Student: The target is arsenate reductase from Streptomyces, with this sequence: MEDGFSRTVGGMEIWINPACSKCRSAIELLDAEGADYTVRRYLEDVPSEDEIRDVLERLGLEPWDITRTQEAVAKELGVKEWPRDESSRDRWVKALAEHPKLIQRPIITADDGTAVVGRTDEAVRDAASRVES

The starting antibody Fv, numbered sequentially along its heavy (HC) and light (LC) chains, is: VH: DVQLQESGPSLVKPSQTLSLTCSVTGDLDDDDFFSWIRKFPGNRLEYMGYVDKDGKKGYNPSLKSRISITRDTSKNQYYLDLNSVTTEDTATYYCANLDDDYWGQGTLVTVSA VL: DIVLTQSPATLSVTPGNSVSLSCRASQSVFWFLHWYQQKSHESPRLLIKFVGELASGIPSRFSGSGSGTDFTLSINSVETEDFGMYFCQQPLPSSATFGGGTKLEIK

Folding the sequences together gives this model.
């Protein structure tokens, strides 16, 4: 229990692809807000299925809500034709873990247990405001 | 494969508006943004500004009063308007997707009376 | 506004020697710093992205280093095709800029 407090990296974690301009904008904005955050390059440090499920719960979203369907691999898999229901959820999560390019970014998780998909300045500022610093 | 092609006038008179079009073909990512860059005769590059697929824009502050960058997603076209040009705006103008290193060939625009 | 200051403005080198080019940012650009080469009558070519990642097809004699505000492009054993202009560029959407350039020329 106490290990989580002492080993939790400052207030937020952001999953980024630096080639994505939305990710660079989020970094610039978090830094300007004085937020404590750590960076995860999720294409290199790939999240597990369990990590993806945890993030989805924090987001209040389903895996198809954060799937980039225009990626070449999404077209190869035919994900647009997949059912979007409870019985198919594990299939979508497995696809995101096996093909992290499918994951919409950036994703910002906060110490209060919440998360956002930081594709607007408003979403990023909302995430930063949750961290008292 | 993404291809970019600049088009527009090669000669513009001072005080007029320079208008250029960037035509884009190929598969576009929803993260793609397109920039206008110019190269002056002394080989200096200047970043002019960008527009992304969501319509978010950013302009070089030195140009902010004179520049407009817009897009027409139905045509996959991006536009540069630079108002009130002077001879100091003579340059080769490029459109580019800098993240993926796609550049047009550039178009020389001369501002001369 | 972020200013990128490149030095030296001109660097004369004999082929076979190694050189380093400097780029300094007026405020942190984190690791969002690219290097471009531009030869006469060509569009700029990406050499290095994100400080140290070689772009596709770029020879391993090119390398980059640095972080925050201070960045270096190194060319080990300059070849004749390397002469031209070198620009650093930071791609932060709110303030993207190019440096003033370094001309690499034959000594």
């Amino acid at each position: 229990m106490e290990d989580g407090f002492s080993r939790t990296v400052g207030g937020m974690e952001i999953w980024i692809n630096p080639a994505c301009s939305k990710c660079r904008s989020a970094i610039e904005l978090l830094d300007a807000e004085g937020a404590d955050y750590t960076v995860r390059r999720y294409l290199e440090d790939v999240p597990s299925e369990d990590e993806i499920r945890d993030v989805l719960e924090r987001l209040g979203l389903e895996p198809w809500d954060i799937t980039r369907t225009q990626e070449a691999v999404a077209k190869e898999l035919g994900v647009k034709e997949w059912p979007r229901d409870e019985s198919s959820r594990d299939r979508w999560v497995k696809a995101l873990a096996e093909h992290p390019k499918l994951i919409q970014r950036p994703i910002i998780t906060a110490d209060d247990g919440t998360a956002v998909v930081g594709r607007t300045d408003e979403a990023v500022r909302d995430a930063a405001s949750r961290v008292e610093s | 494969d993404v291809q970019l092609q600049e088009s527009g006038p090669s000669l513009v008179k001072p005080s007029q508006t320079l208008s250029l079009t960037c035509s884009v073909t190929g598969d576009l990512d929803d993260d793609d943004f397109f920039s206008w860059i110019r190269k002056f005769p002394g080989n200096r590059l200047e970043y002019m500004g960008y527009v992304d697929k969501d319509g978010k824009k950013g302009y070089n502050p030195s140009l902010k009063s004179r520049i407009s960058i817009t897009r027409d997603t139905s045509k996959n076209q991006y536009y540069l308007d630079l108002n009130s040009v002077t001879t100091e705006d003579t340059a080769t103008y490029y459109c580019a997707n800098l993240d993926d290193d796609y550049w047009g060939q550039g178009t020389l625009v001369t501002v001369s009376a | 506004d972020i200013v990128l200051t490149q030095s030296p403005a001109t660097l004369s080198v004999t082929p076979g020697n190694s050189v380093s080019l400097s780029c300094r940012a007026s405020q942190s650009v984190f690791w969002f710093l690219h290097w471009y080469q531009q030869k006469s009558h060509e569009s700029p070519r990406l050499l290095i992205k994100f400080v140290g990642e070689l772009a596709s097809g770029i020879p391993s004699r090119f390398s980059g280093s640095g972080s925050g505000t201070d960045f270096t492009l190194s060319i080990n054993s300059v070849e004749t095709e390397d002469f031209g202009m070198y620009f650093c560029q930071q791609p932060l959407p709110s303030s993207a800029t190019f440096g003033g350039g370094t001309k690499l020329e034959i000594k």

Tutor: All structures and binding effects here are computed predictions, not measurements.

Student: What does LC F30->Y do in CDR-L1?

Tutor: Predicted binding is reduced, so the starting design stays. Both rings lie against target I27 and D31, and tyrosine adds a hydrogen bond to that aspartate. The bond may not repay the cost of stripping water from both polar groups.

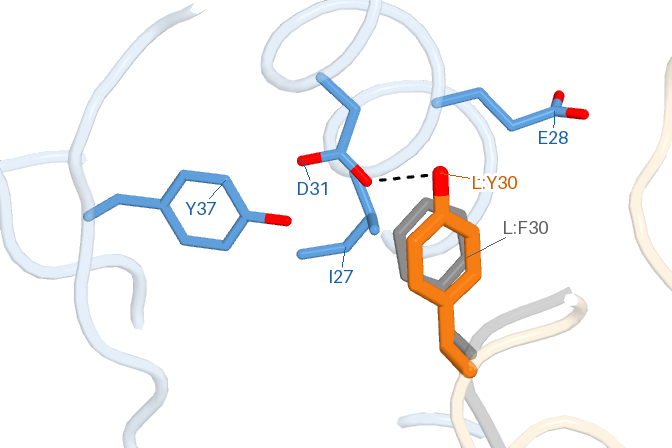
LC F30->Y beside target I27, E28, D31 and Y37, with the old side chain gray, the new one orange and the target blue. The close-ups each come from a single predicted structure, whose polar contacts are dashed; a bond that most other predictions lack is treated as absent in the text.

Student: And LC P91->L, in CDR-L3?

Tutor: It is computed to be favorable and is kept. Either residue rests against target R24 and hydrogen-bonds to it through the backbone, so the contacts don't explain the gain. Leucine may fit more snugly or relax the loop.

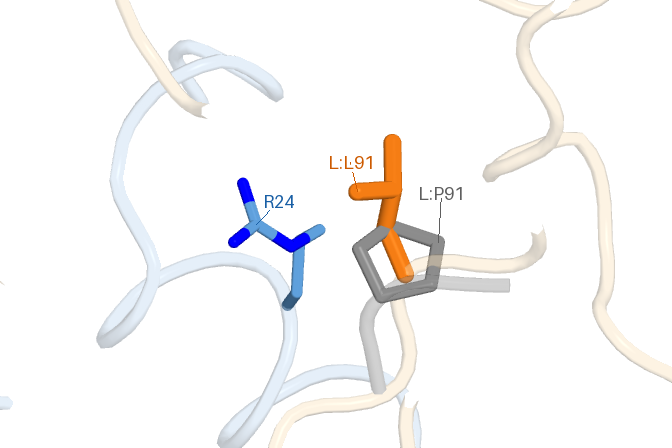
LC P91->L beside target R24.

Student: What about combining HC D30->E and F34->W with LC W31->I and L92->G?

Tutor: That is far inferior by the score, and none is kept. HC E30 loses the aspartate's salt bridge to target R68, while HC position 34 makes no lasting contact either way. LC I31 meets target P18 and R41, where tryptophan covered I16, I27 and V39. LC G92 gives up packing against target E28, and LC F30 and F32 leave target I27. Lost packing is a plausible cause, but this step isolates no substitution.

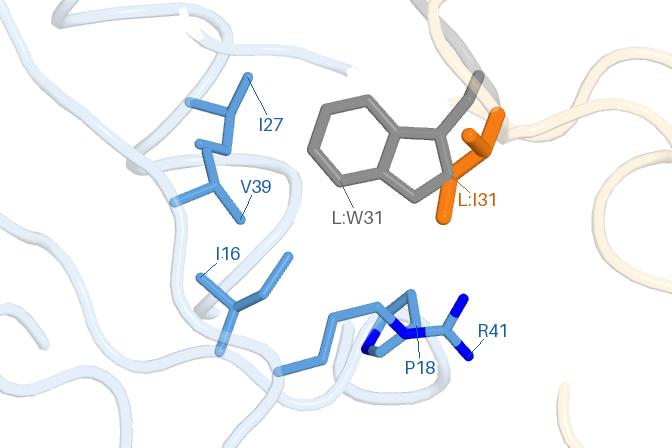
LC W31->I among target I16, P18, I27, V39 and R41.

Student: How does HC D31->Q and D99->L fare with LC L91->Q and P93->Q?

Tutor: Predicted binding is greatly reduced, and the set is dropped. The variant has no reliable placement, so I can only describe what is replaced. HC D31 forms salt bridges with target R68, R105 and R119, and HC D99 with target R24, which LC L91 and P93 also touch. Removing negative charge opposite these arginines probably contributes.

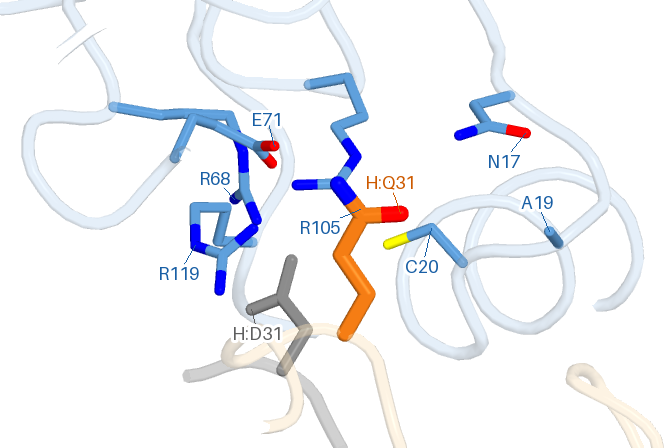
HC D31->Q, overlaid on the earlier pose, near target C20, R68, R105 and R119.

Student: Suppose HC D31->V comes with LC F30->I, F32->Q and E53->N?

Tutor: This is computed to be strongly unfavorable, so it is discarded, and its pose is uncertain. It removes the HC aspartate facing the arginine cluster, the LC glutamate paired with target R41, and the LC rings over target I27. Charge, packing or both could matter.

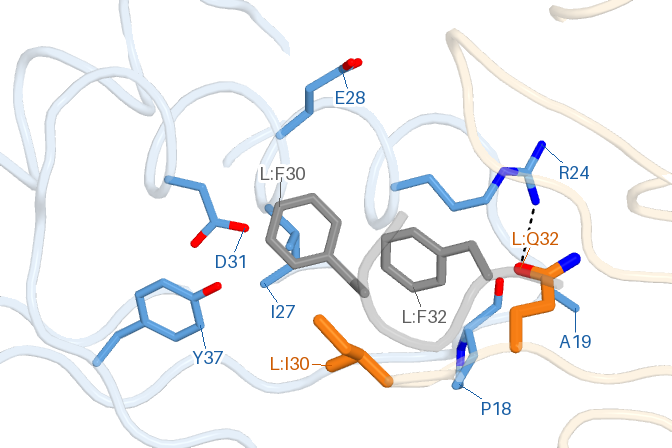
LC F32->Q and F30->I near target P18, R24, I27, E28 and D31.

Student: What happens with LC A96->Y, in CDR-L3?

Tutor: Predicted binding is improved, making this the best design so far. Alanine has no persistent target contact, whereas tyrosine reaches far enough to hydrogen-bond to target R24, which likely accounts for the gain. Meanwhile LC E53 loses both its salt bridge to target R41 and its repulsive approach to target E44.

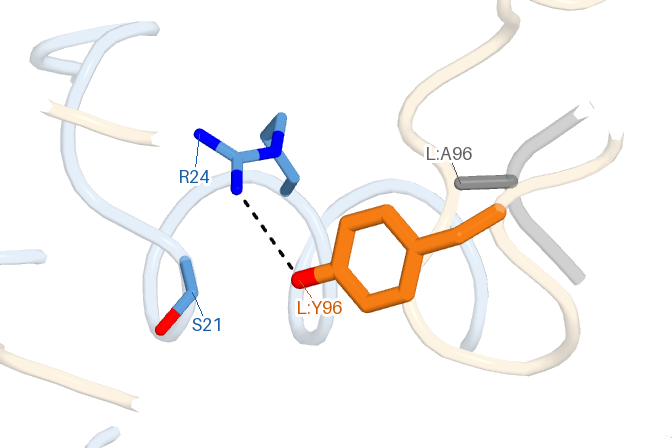
LC A96->Y beside target S21 and R24.

Student: And LC F32->I, F50->W, L91->I and Y96->F together?

Tutor: The result is far inferior by the score and is set aside, with no trustworthy pose to inspect. Beforehand, LC F32, L91 and Y96 all engage target R24, and LC F50 covers target P18 and A19. The replacements are all hydrophobic, which suggests that exact shape, the tyrosine hydroxyl or both matter here.

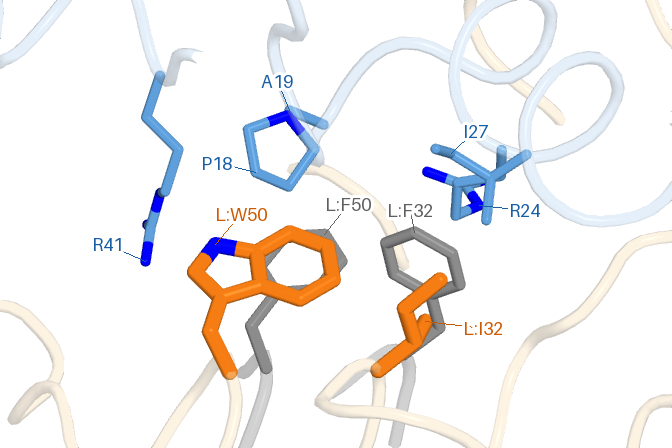
LC F50->W and F32->I near target P18, A19, R24, I27 and R41.

Student: What of LC W31->E, F50->L, P93->A and S94->G?

Tutor: Predicted binding is sharply reduced, so nothing carries forward. The new contacts can't be assigned with confidence. The old aromatic rings cover a largely nonpolar patch including target I16, P18, A19 and V39, where burying glutamate could be costly. LC P93 sits against target R24 and S25, and LC S94 hydrogen-bonds to target E28, so trimming those may hurt too.

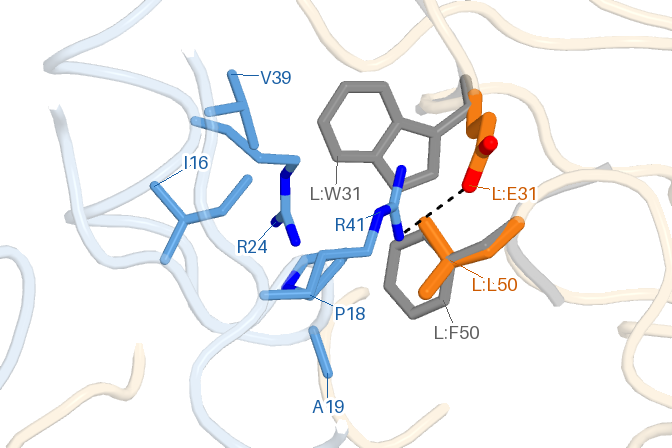
LC W31->E and F50->L near target I16, P18, A19, V39 and R41.

Student: What does HC D30->E do alone, in CDR-H1?

Tutor: Predicted binding is essentially unchanged, and aspartate stays. Here either acid forms a salt bridge with target R68, so the extra length seems tolerated. LC E53 also regains its pairing with target R41.

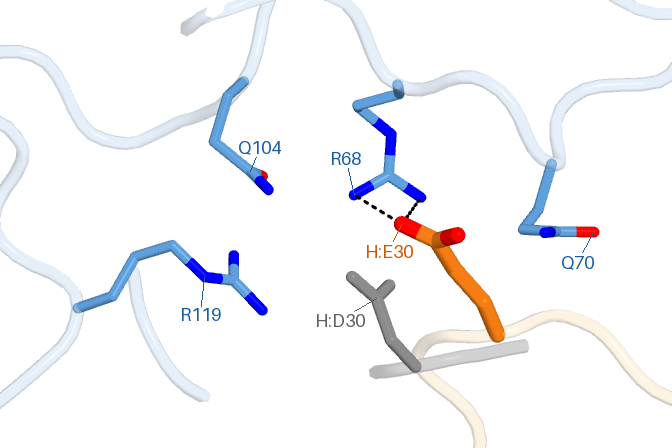
HC D30->E near target R68, Q70, Q104 and R119.

Student: And LC L92->G alone?

Tutor: It is computed to be strongly unfavorable, so leucine remains. Leucine leans on target E28, which glycine hardly reaches. Despite some new contacts elsewhere, LC W31 and F32 come off target P18, and HC K56 loses its salt bridge to target D121. Glycine may loosen CDR-L3 and shift the wider interface, which could also explain much of the earlier combined loss involving it.

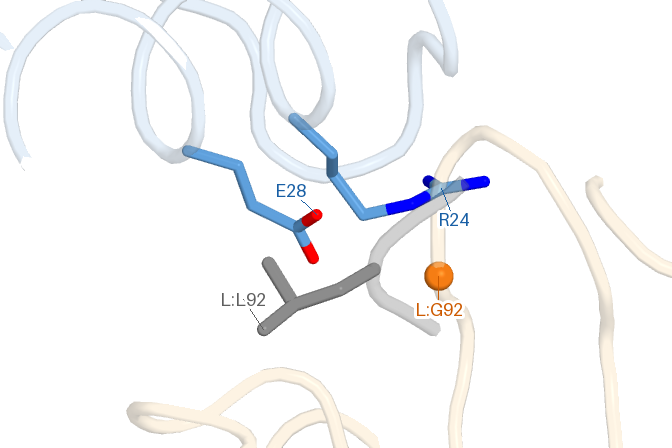
LC L92->G beside target R24 and E28.

Student: How about HC D52->E and D100->E with LC W31->I and V51->M?

Tutor: This is superior by the score, and all four enter the best design so far. In CDR-H2, HC D52 only grazes target K22, while the longer glutamate forms a salt bridge with it and hydrogen-bonds to target S21. LC I31 keeps target P18 but gives up I16, V39 and R41, and LC F30 moves from target I27 and D31 to V39. HC position 100 and LC position 51 have no stable target contact before or after. The added reach of HC E52 is an appealing explanation, but this step cannot separate the four.

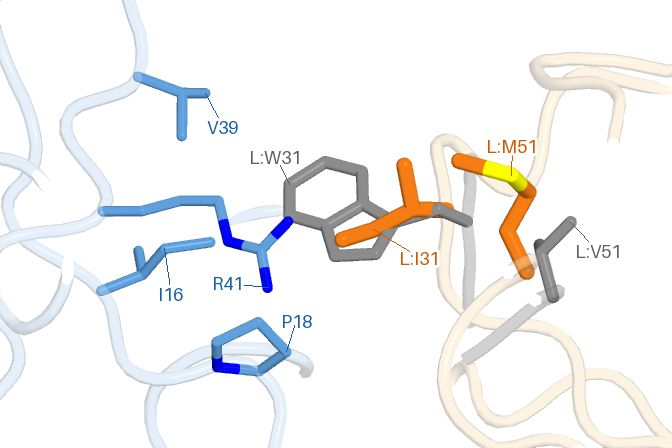
LC W31->I and V51->M near target I16, P18, V39 and R41.

Student: What follows from LC P93->Y?

Tutor: Predicted binding is reduced, and proline is retained. Proline nestles against target R24 and S25, whereas tyrosine lies on target E28. LC L92 shifts from target E28 to I27, and LC L91 loses its packing against target R24. The bulky ring appears to displace its neighbors.

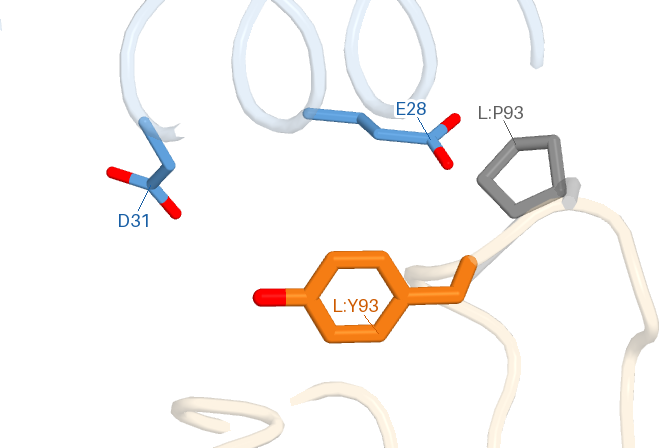
LC P93->Y near target E28 and D31, with the old binder overlaid on the new pose.

Student: And next door, LC L92->Y?

Tutor: That is inferior by the score, so leucine stays. Tyrosine keeps the contact with target E28, adds one with I27 and hydrogen-bonds to target D31. These gains don't explain the result, though, as at LC position 30, bonding to that aspartate may carry a desolvation cost.

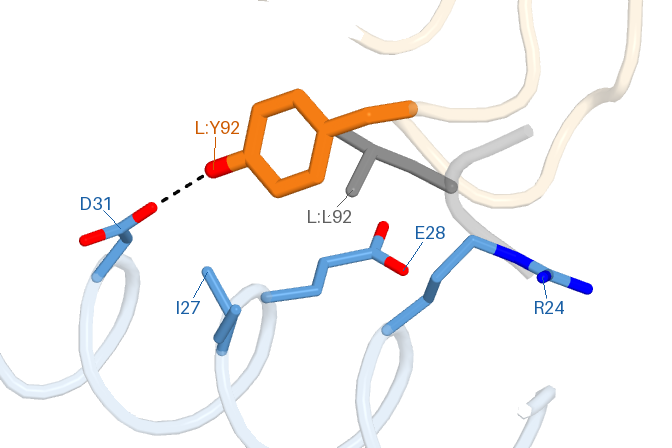
LC L92->Y beside target R24, I27, E28 and D31.

Student: What does LC F32->Y do in CDR-L1?

Tutor: Predicted binding is greatly reduced, and phenylalanine is kept. Tyrosine still touches target P18, R24 and I27 but loses I16. The added hydroxyl probably fits poorly in this close, mostly nonpolar site.

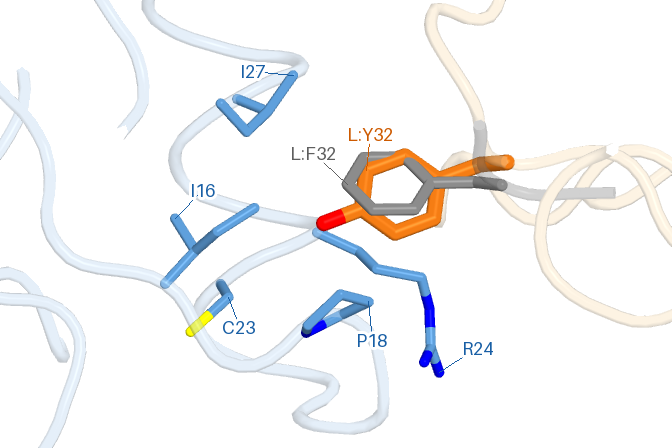
LC F32->Y among target I16, P18, C23, R24 and I27.

Student: And LC Y96->F by itself?

Tutor: It is computed to be unfavorable, so tyrosine stays. Phenylalanine loses the hydrogen bond and only brushes target R24. This supports the inference that the hydroxyl contributes to tyrosine's advantage over alanine.

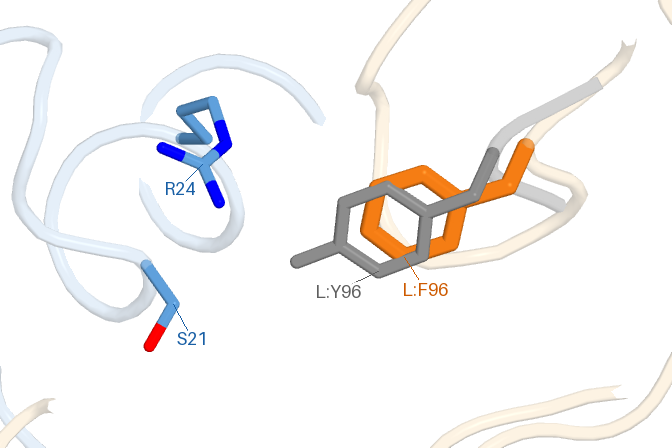
LC Y96->F beside target S21 and R24.

Student: Which design is best overall?

Tutor: The one carrying HC D52->E and D100->E with LC W31->I, V51->M, P91->L and A96->Y. It is far superior to the start by the score, and its interface is confidently predicted. Its sequence is: VH: DVQLQESGPSLVKPSQTLSLTCSVTGDLDDDDFFSWIRKFPGNRLEYMGYVEKDGKKGYNPSLKSRISITRDTSKNQYYLDLNSVTTEDTATYYCANLDEDYWGQGTLVTVSA VL: DIVLTQSPATLSVTPGNSVSLSCRASQSVFIFLHWYQQKSHESPRLLIKFMGELASGIPSRFSGSGSGTDFTLSINSVETEDFGMYFCQQLLPSSYTFGGGTKLEIK

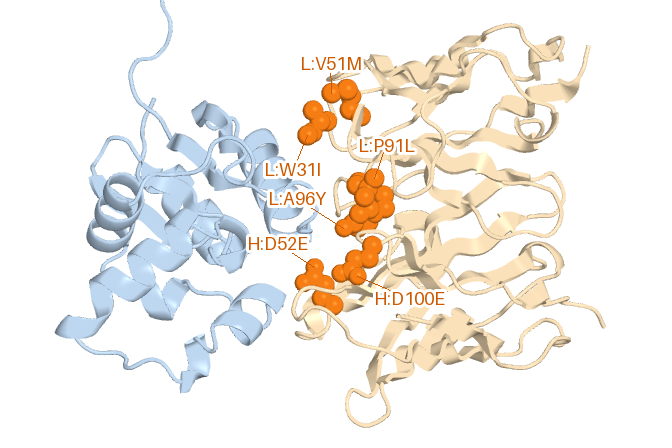
The final complex, with the target pale blue, the binder pale orange and side chains that differ from the start as orange spheres.

Student: So what does this target want from a binder?

Tutor: The predictions favor acidic heavy-chain residues facing its positive charges: HC D31 at target R68, R105 and R119, HC E52 and D54 at target K22, and HC D99 at target R24. That rests on modelled contacts and combined substitutions.

Single substitutions give firmer evidence on the light chain. They favor a nonpolar ring at LC F32, leucines at LC 91 and 92 against target R24 and E28, compact LC P93, and the hydroxyl of LC Y96 reaching target R24. They argue against glycine at LC 92 and tyrosine at LC 30, 32, 92 or 93. An added hydrogen bond must suit its site: the tyrosine bonding to target R24 improves predicted binding, while those bonding to target D31 reduce it.